# A nanobody against a DUF4160 domain-containing protein

The target, a DUF4160 domain-containing protein: MPKIFEYLGIVIFFYSNEHEPIHVHAKKGEFQSKAEFGIRNGEITEIKIKNISGASPLKGKELKNFEIFLEKYAEKIVEKWVNYFVYHKDVEFEKITKKLK

The starting nanobody, numbered sequentially along its chain: EVQLVESGGGLVQAGGSLRLSCAASGFTVSSYSMYWYRQAPGKEREWVAAIFPKGGTLYADSVKGRFTISRDNSKNTVYLQMNSLKPEDTAVYYCNVFEPGDYDDDEEYWGQGTQVTVSS

The two are predicted to dock like this:
């Protein structure tokens, strides 16, 4: 399960699944949430943030930072997902050290 | 000074609709990430929706497809259109603005909230 980004201590990674839409997990400490991407005609049409059963979700500032990251990086996340799961390519881990606005 | 004033709450029957407004002053709503949160009695405040400077939106799974966040830049106001309301949507709804600081001085402001009550 590759890590693909880290932003403000939030680790973004792919998780194995068999029938879910394109998604990523975000983890900081014991807290974890996921984001699902709706795709139509090659474009992202929606992003949903969901809880993970058995895990405490991201909250407060950590959730806000994850939401800002998603808004800026959704297309890159989907590109890495396609490269990894469809083209079976290794994907680069990127640490984002500057606060996104 | 930054102020956020929510309005549009009230009592509505299940299945009904309400539109909440958040009138902002002291900043331009299109320049910042704007949020709706809600808090039911005895519960933690929970995130509902976000709208970003470029117009992108995100929703909590529990409201996706029923609620729509939007804004009118000419009125410096953010909206939450709530359709197909359920009793579990009963809460005080809060408007929120958040600006990440370059270092550790993030800025965040909250409105006073508006009550939404959904009767069965």
């Amino acid at each position: 399960m590759p890590k693909i980004f880290e932003y403000l201590g939030i680790v973004i990674f792919f998780y194995s699944n068999e029938h879910e839409p394109i998604h990523v997990h975000a983890k900081k400490g014991e807290f974890q949430s996921k984001a699902e991407f709706g795709i139509r005609n090659g474009e992202i049409t929606e992003i949903k943030i969901k809880n993970i059963s058995g895990a405490s979700p991201l909250k407060g500032k950590e959730l806000k930072n994850f939401e800002i990251f998603l808004e800026k990086y959704a297309e890159k996340i989907v590109e890495k997902w396609v490269n990894y799961f469809v083209y079976h390519k290794d994907v680069e881990f990127e640490k984002i050290t500057k606060k996104l606005k | 000074e930054v102020q956020l004033v929510e309005s549009g709450g009230g009592l509505v029957q299940a299945g009904g609709s309400l539109r909440l407004s958040c009138a902002a002053s002291g900043f331009t709503v299109s320049s910042y990430s704007m949020y709706w949160y809600r808090q039911a009695p005895g519960k933690e405040r929970e995130w509902v929706a976000a709208i970003f400077p470029k117009g992108g939106t995100l929703y909590a799974d529990s409201v996706k497809g029923r609620f729509t966040i939007s804004r009118d830049n000419s009125k410096n106001t953010v909206y939450l259109q709530m359709n197909s309301l359920k009793p579990e949507d009963t809460a005080v709804y809060y408007c929120n603005v958040f600006e990440p600081g370059d270092y550790d001085d993030d800025e965040e402001y909250w409105g006073q909230g508006t009550q939404v009550t959904v009767s069965s």

All structures were computed rather than measured, and each outcome reflects a prediction model's assessment of the interface.

## Around the target helix

In the first trial, Y35->G in CDR1 was predicted to impair binding severely relative to the starting design, the initial reference. The tyrosine had rested against target K64. Glycine has no side chain to cover that lysine's long stem, which may explain why no reliable complex emerged.

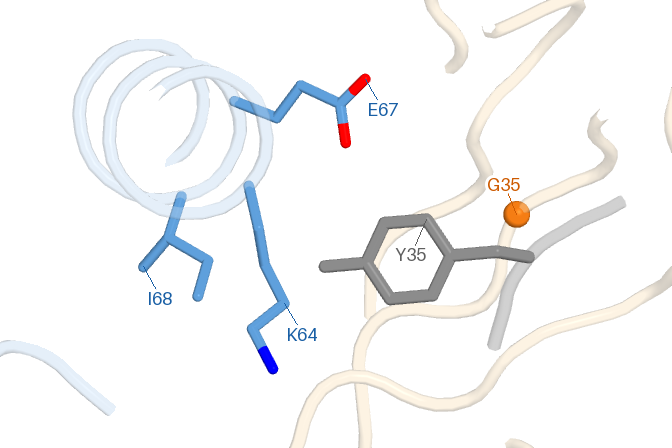
Y35->G near target K64, E67 and I68, with the old side chain gray, the new one orange and target residues blue. Here and below, any dashes link polar atoms that lie close in one sampled model; only those that persist from model to model count as bonds in the text.

P100->G in CDR3 was computed to be highly unfavorable. The proline had touched target I68, and the variant could not be placed with confidence. Glycine probably cost both nonpolar surface and loop stiffness.

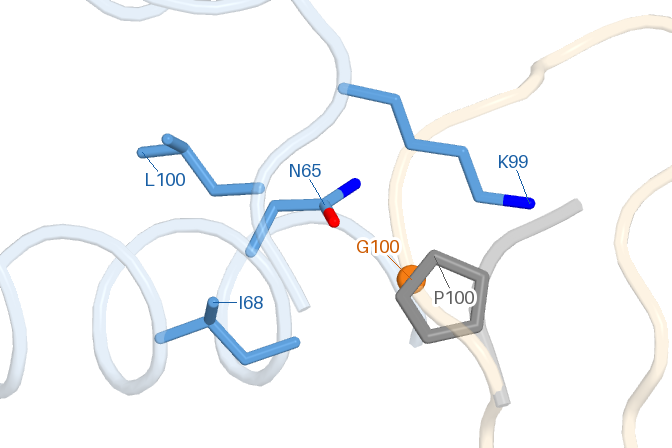
P100->G with target N65, I68, K99 and L100.

The prediction for F52->Y in CDR2 was also strongly unfavorable. The phenylalanine had lain across target E67, I68 and E71. Adding a hydroxyl left the binding mode uncertain, perhaps because this site accommodates polar groups poorly.

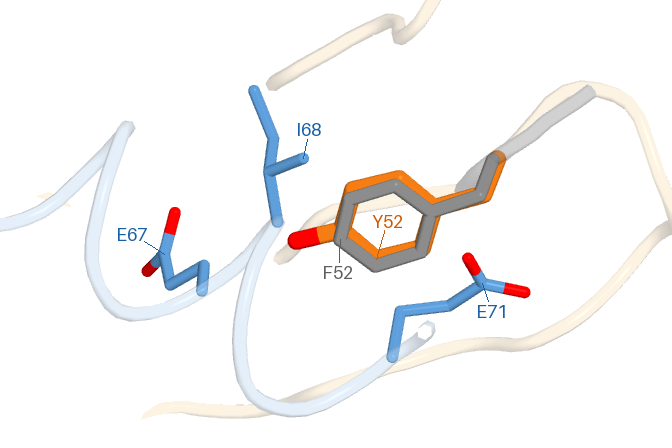
F52->Y with target E67, I68 and E71.

F98->I in CDR3 was predicted to impair binding greatly. The ring had spanned target K61, K64 and I68, whereas isoleucine gave no trustworthy pose. It is hydrophobic too, but branches next to the backbone and may have fitted badly.

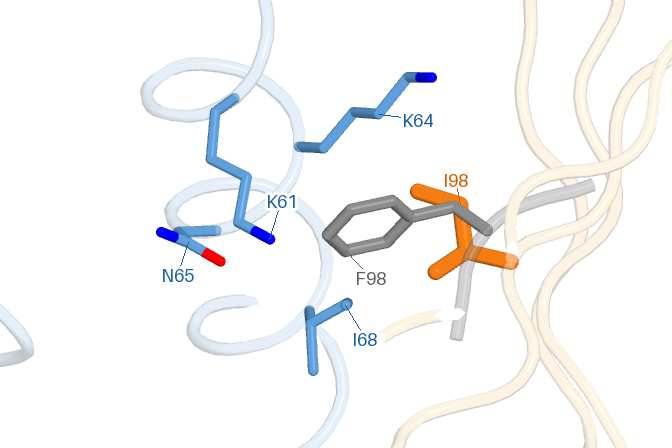
F98->I with target K61, K64, N65 and I68.

At the same position, F98->N was computed to be very unfavorable. Again the pose was unresolved. A short, polar amide was presumably a poor cover for the lysine stems and I68.

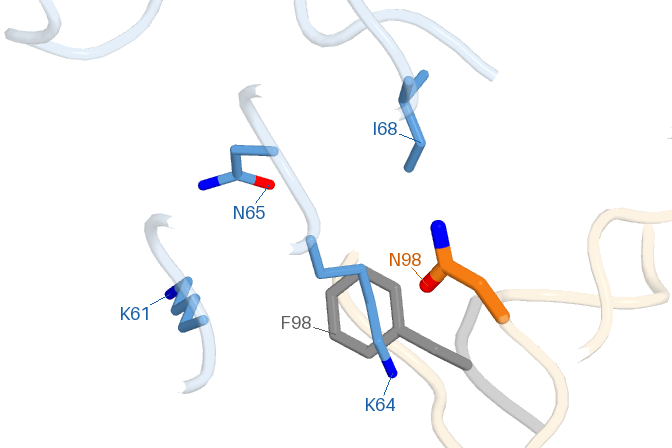
F98->N with target K61, K64, N65 and I68.

## The target strand and the neighboring helix

G56->L in CDR2 was predicted to improve binding greatly, and became the reference. Glycine had made no consistent contact, but leucine reached target I44, T45, E46 and I47 on the strand and E71 on the helix. Binder T57 gained hydrogen bonds to the target T45 backbone, and binder Y37 gained one to target K64. The nanobody's own K64 lost its contacts with target E46 and K48. Leucine seems to have filled vacant space and helped seat CDR2 along the strand.

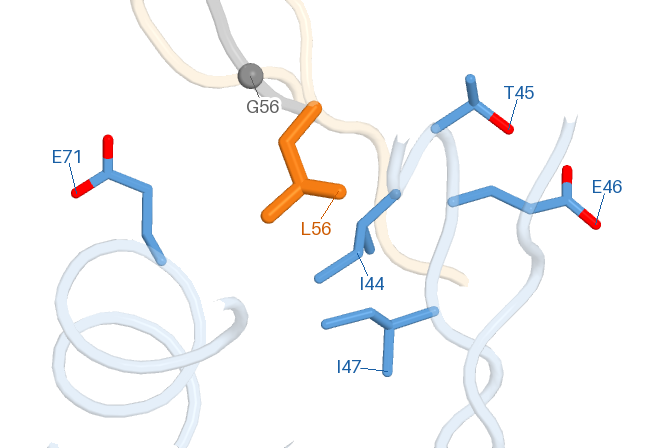
G56->L with target I44, T45, E46, I47 and E71.

On this new reference, F98->L left predicted binding essentially unchanged. Leucine only grazed target K64 and I68, which the ring had covered. It may have fitted better than isoleucine, or L56 may have made position 98 less critical; the differing backgrounds leave this open. F98 stayed.

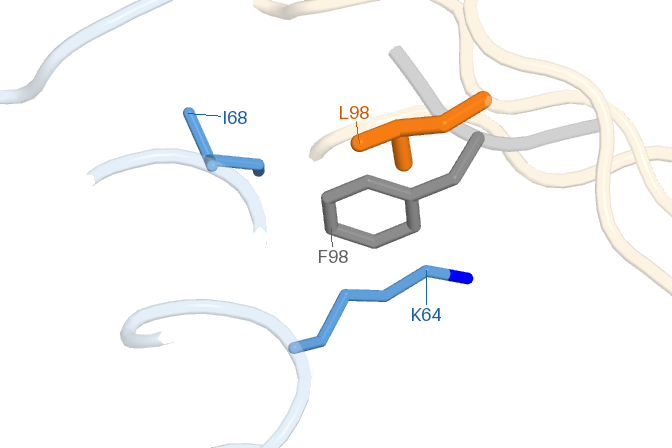
F98->L with target K64 and I68.

F52->H was computed to be unfavorable. Histidine kept the contacts with target E67 and E71 and added I68, but binder Y37 and W47 lost hydrogen bonds to the helix, and binder T57 lost its backbone pairing with target T45. As with tyrosine, a more polar ring may have sat poorly here.

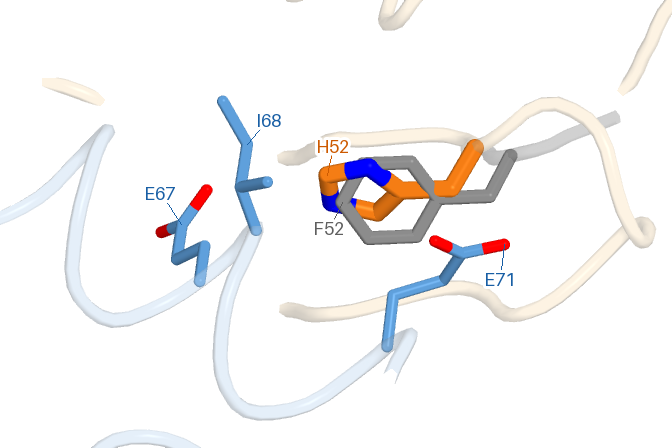
F52->H with target E67, I68 and E71.

F52->M + Y59->F, both in CDR2, were together predicted to improve binding and were carried forward. Flexible, nonpolar methionine touched target I68 as well as E67 and E71. F59 kept the tyrosine's contact with target E46 and its backbone hydrogen bonds to I47 and I49. Elsewhere, binder K54 reached target E71, and binder D106 gained a salt bridge to target K61. This trial could not apportion credit between the substitutions.

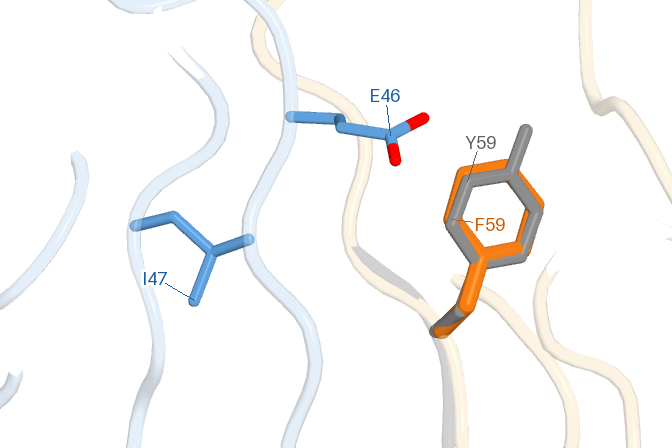
Y59->F with target E46 and I47.

## Charged residues of the helix and tail

D106->Q in CDR3 was predicted to impair binding. Aspartate had formed salt bridges with target K61 and K99, while neutral glutamine offered just a backbone hydrogen bond to K61. Binder G101 and Y103 also lost their bonds to target K99, although binder E99 paired with it. The negative charge probably helped hold the loop between these lysines.

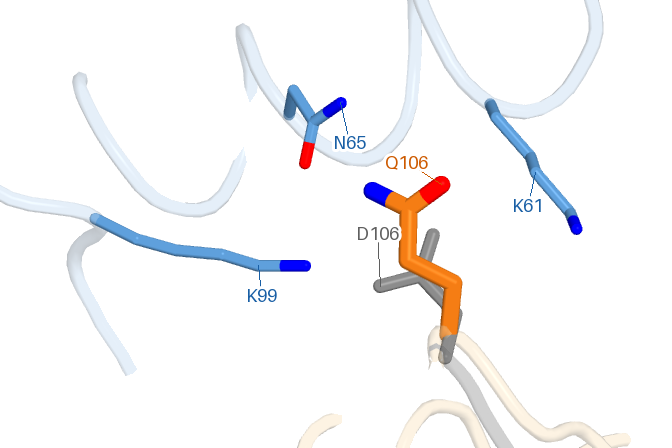
D106->Q with target K61, N65 and K99.

S33->R in CDR1 was computed to be favorable, giving a new reference. Serine had only brushed target I68. Arginine lay along I68 and E71, formed a salt bridge with E71 and hydrogen-bonded to the backbone of target K101. These gains apparently outweighed the nearby positive charge of target K72 and the loss of binder K54's contacts with E71.

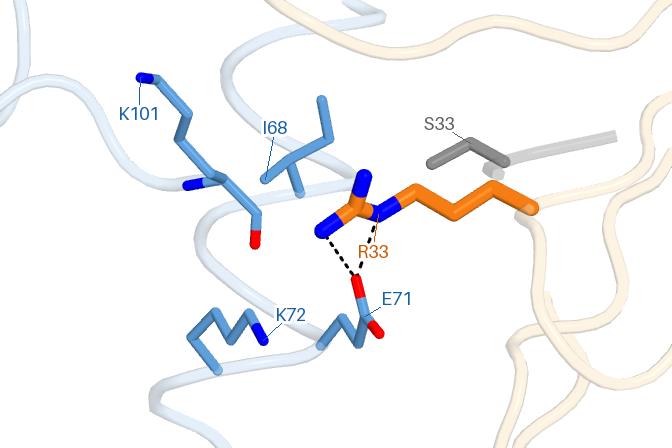
S33->R with target I68, E71, K72 and K101.

G101->V in CDR3 was computed to be about neutral and was not kept. Both residues bonded to target K99 through their own backbone, an interaction that needs no particular side chain.

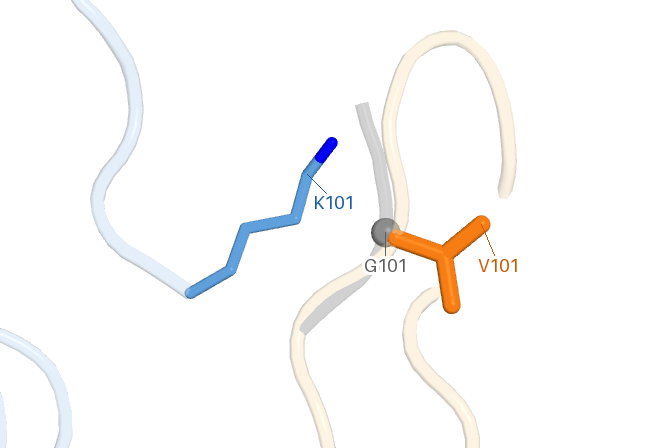
G101->V with target K101.

## CDR2 and CDR3 at the interface

Predicted binding hardly moved with T57->K, so threonine remained. This CDR2 position lost a side-chain hydrogen bond to target T45 but kept its backbone pairing with T45 and I47, suggesting that the pairing mattered more.

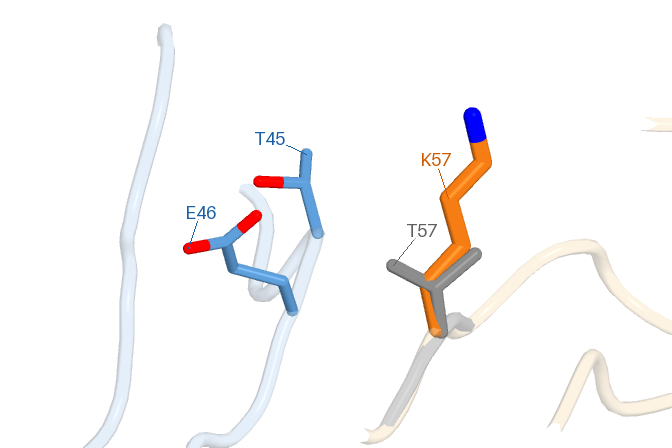
T57->K with target T45 and E46.

G101->Y likewise had no appreciable predicted effect and was set aside. Tyrosine made no lasting contact, and the glycine's bond to target K99 disappeared, as did the salt bridge from binder D102 to target K101. Binder E99 and D105 formed salt bridges with target K99, so this acidic loop may have compensated by changing partners.

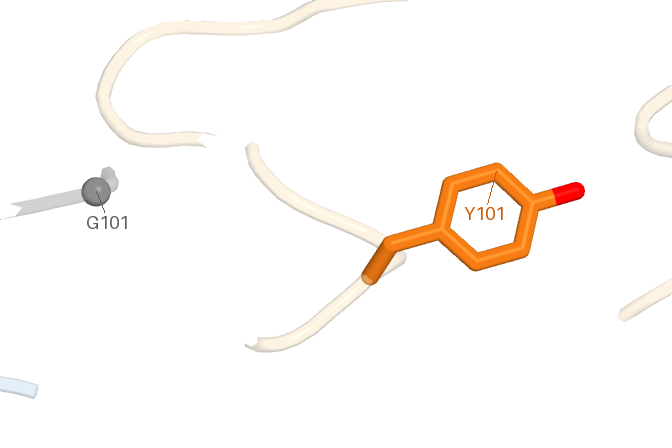
G101->Y, with the old binder overlaid on the new pose and no target residue close enough to draw.

The reversion M52->F was computed to be neutral, and methionine stayed. Either side chain lay against target E67 and E71. This hints that Y59->F contributed to the earlier paired gain, though R33 had since changed the surroundings.

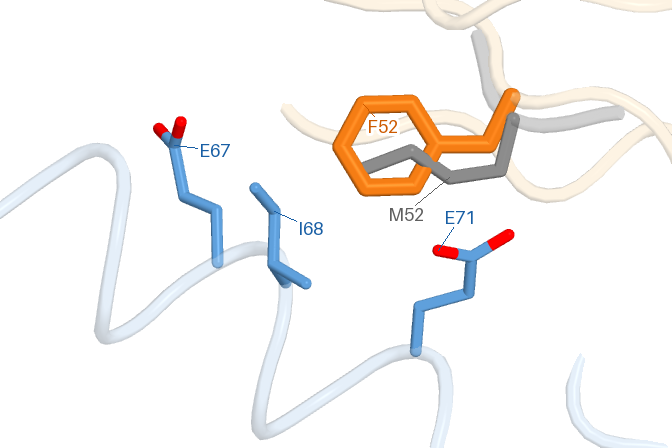
M52->F with target E67, I68 and E71.

L56->V + F98->Y left predicted binding about level, and neither was adopted. The shorter valine retained only target I47 from leucine's strand contacts, while tyrosine covered target K64 and I68 as phenylalanine had. Both seemed tolerable, although opposing effects could have canceled.

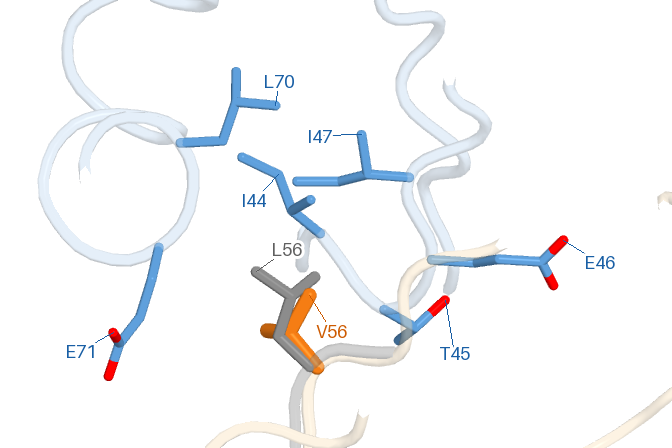
L56->V with target I44, T45, E46, I47, L70 and E71.

## Residues facing the helix

R33->T + Y35->D in CDR1 were computed to be strongly unfavorable. Threonine barely reached the helix and gave up arginine's bonds to target E71 and K101. Aspartate replaced the ring's contact with target K64 with a salt bridge, but brought negative charge close to target E67. Either substitution, or both, could have driven the decline.

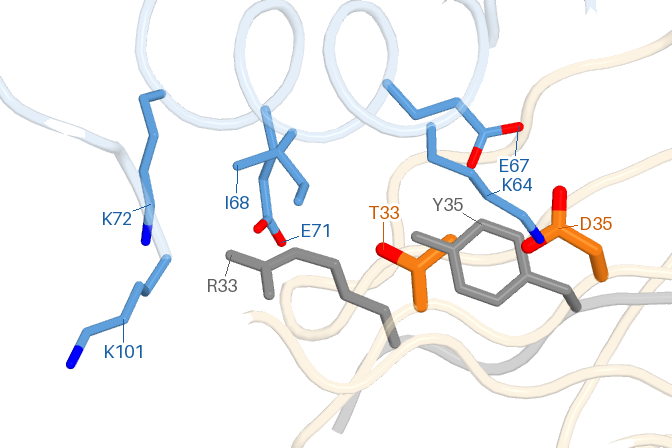
R33->T + Y35->D with target K64, E67, I68, E71, K72 and K101.

L58->V + E108->P, in CDR2 and CDR3 respectively, were predicted to impair binding sharply. Valine touched target I47 and I49 instead of E67, and proline removed the glutamate's salt bridge to target K64. Binder N96 and W47 also lost hydrogen bonds to target K64 and E67. Weaker polar contact with the helix is a plausible cause, but neither substitution was tried alone.

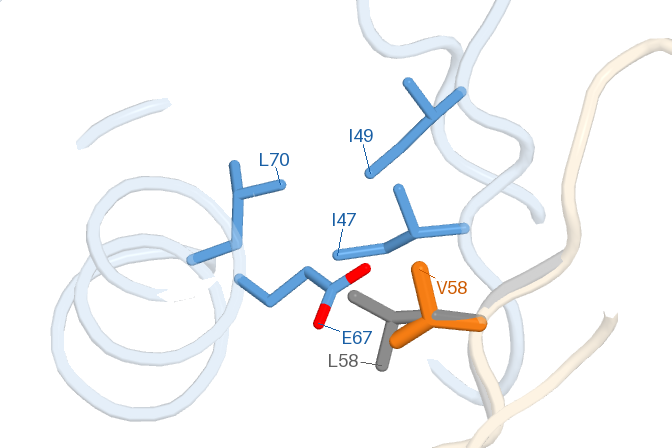
L58->V with target I47, I49, E67 and L70.

## What the target wants

The best design carried S33->R + F52->M + G56->L + Y59->F. It had a confidently modelled interface and was predicted to bind far better than the start.

Its sequence: EVQLVESGGGLVQAGGSLRLSCAASGFTVSSYRMYWYRQAPGKEREWVAAIMPKGLTLFADSVKGRFTISRDNSKNTVYLQMNSLKPEDTAVYYCNVFEPGDYDDDEEYWGQGTQVTVSS

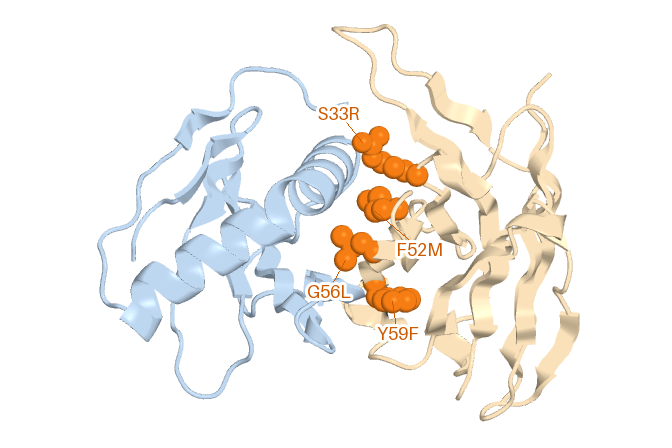
The final complex, with the target pale blue, the binder pale orange and side chains that differ from the start as orange spheres.

Along the target strand, the predictions favor a nonpolar side chain at binder position 56, such as leucine, with F59 nearby and the backbones of 57 and 59 pairing with target T45, I47 and I49. Against the helix, they favor Y35 and P100, methionine or phenylalanine at 52, and phenylalanine at 98, where leucine and probably tyrosine were tolerated once the design had improved. Framework W47 lay on target I49, L63 and E67, but was never varied.

The predictions also favor complementary charges: binder R33 at target E71, D106 between target K61 and K99, and, less certainly, E108 at target K64. Binder positions 57 and 101 accepted the side chains tried. The predictions argue against glycine at 35, 56 or 100, polar rings at 52, isoleucine or asparagine at 98, a neutral amide at 106, and the pairs T33 with D35 and V58 with P108.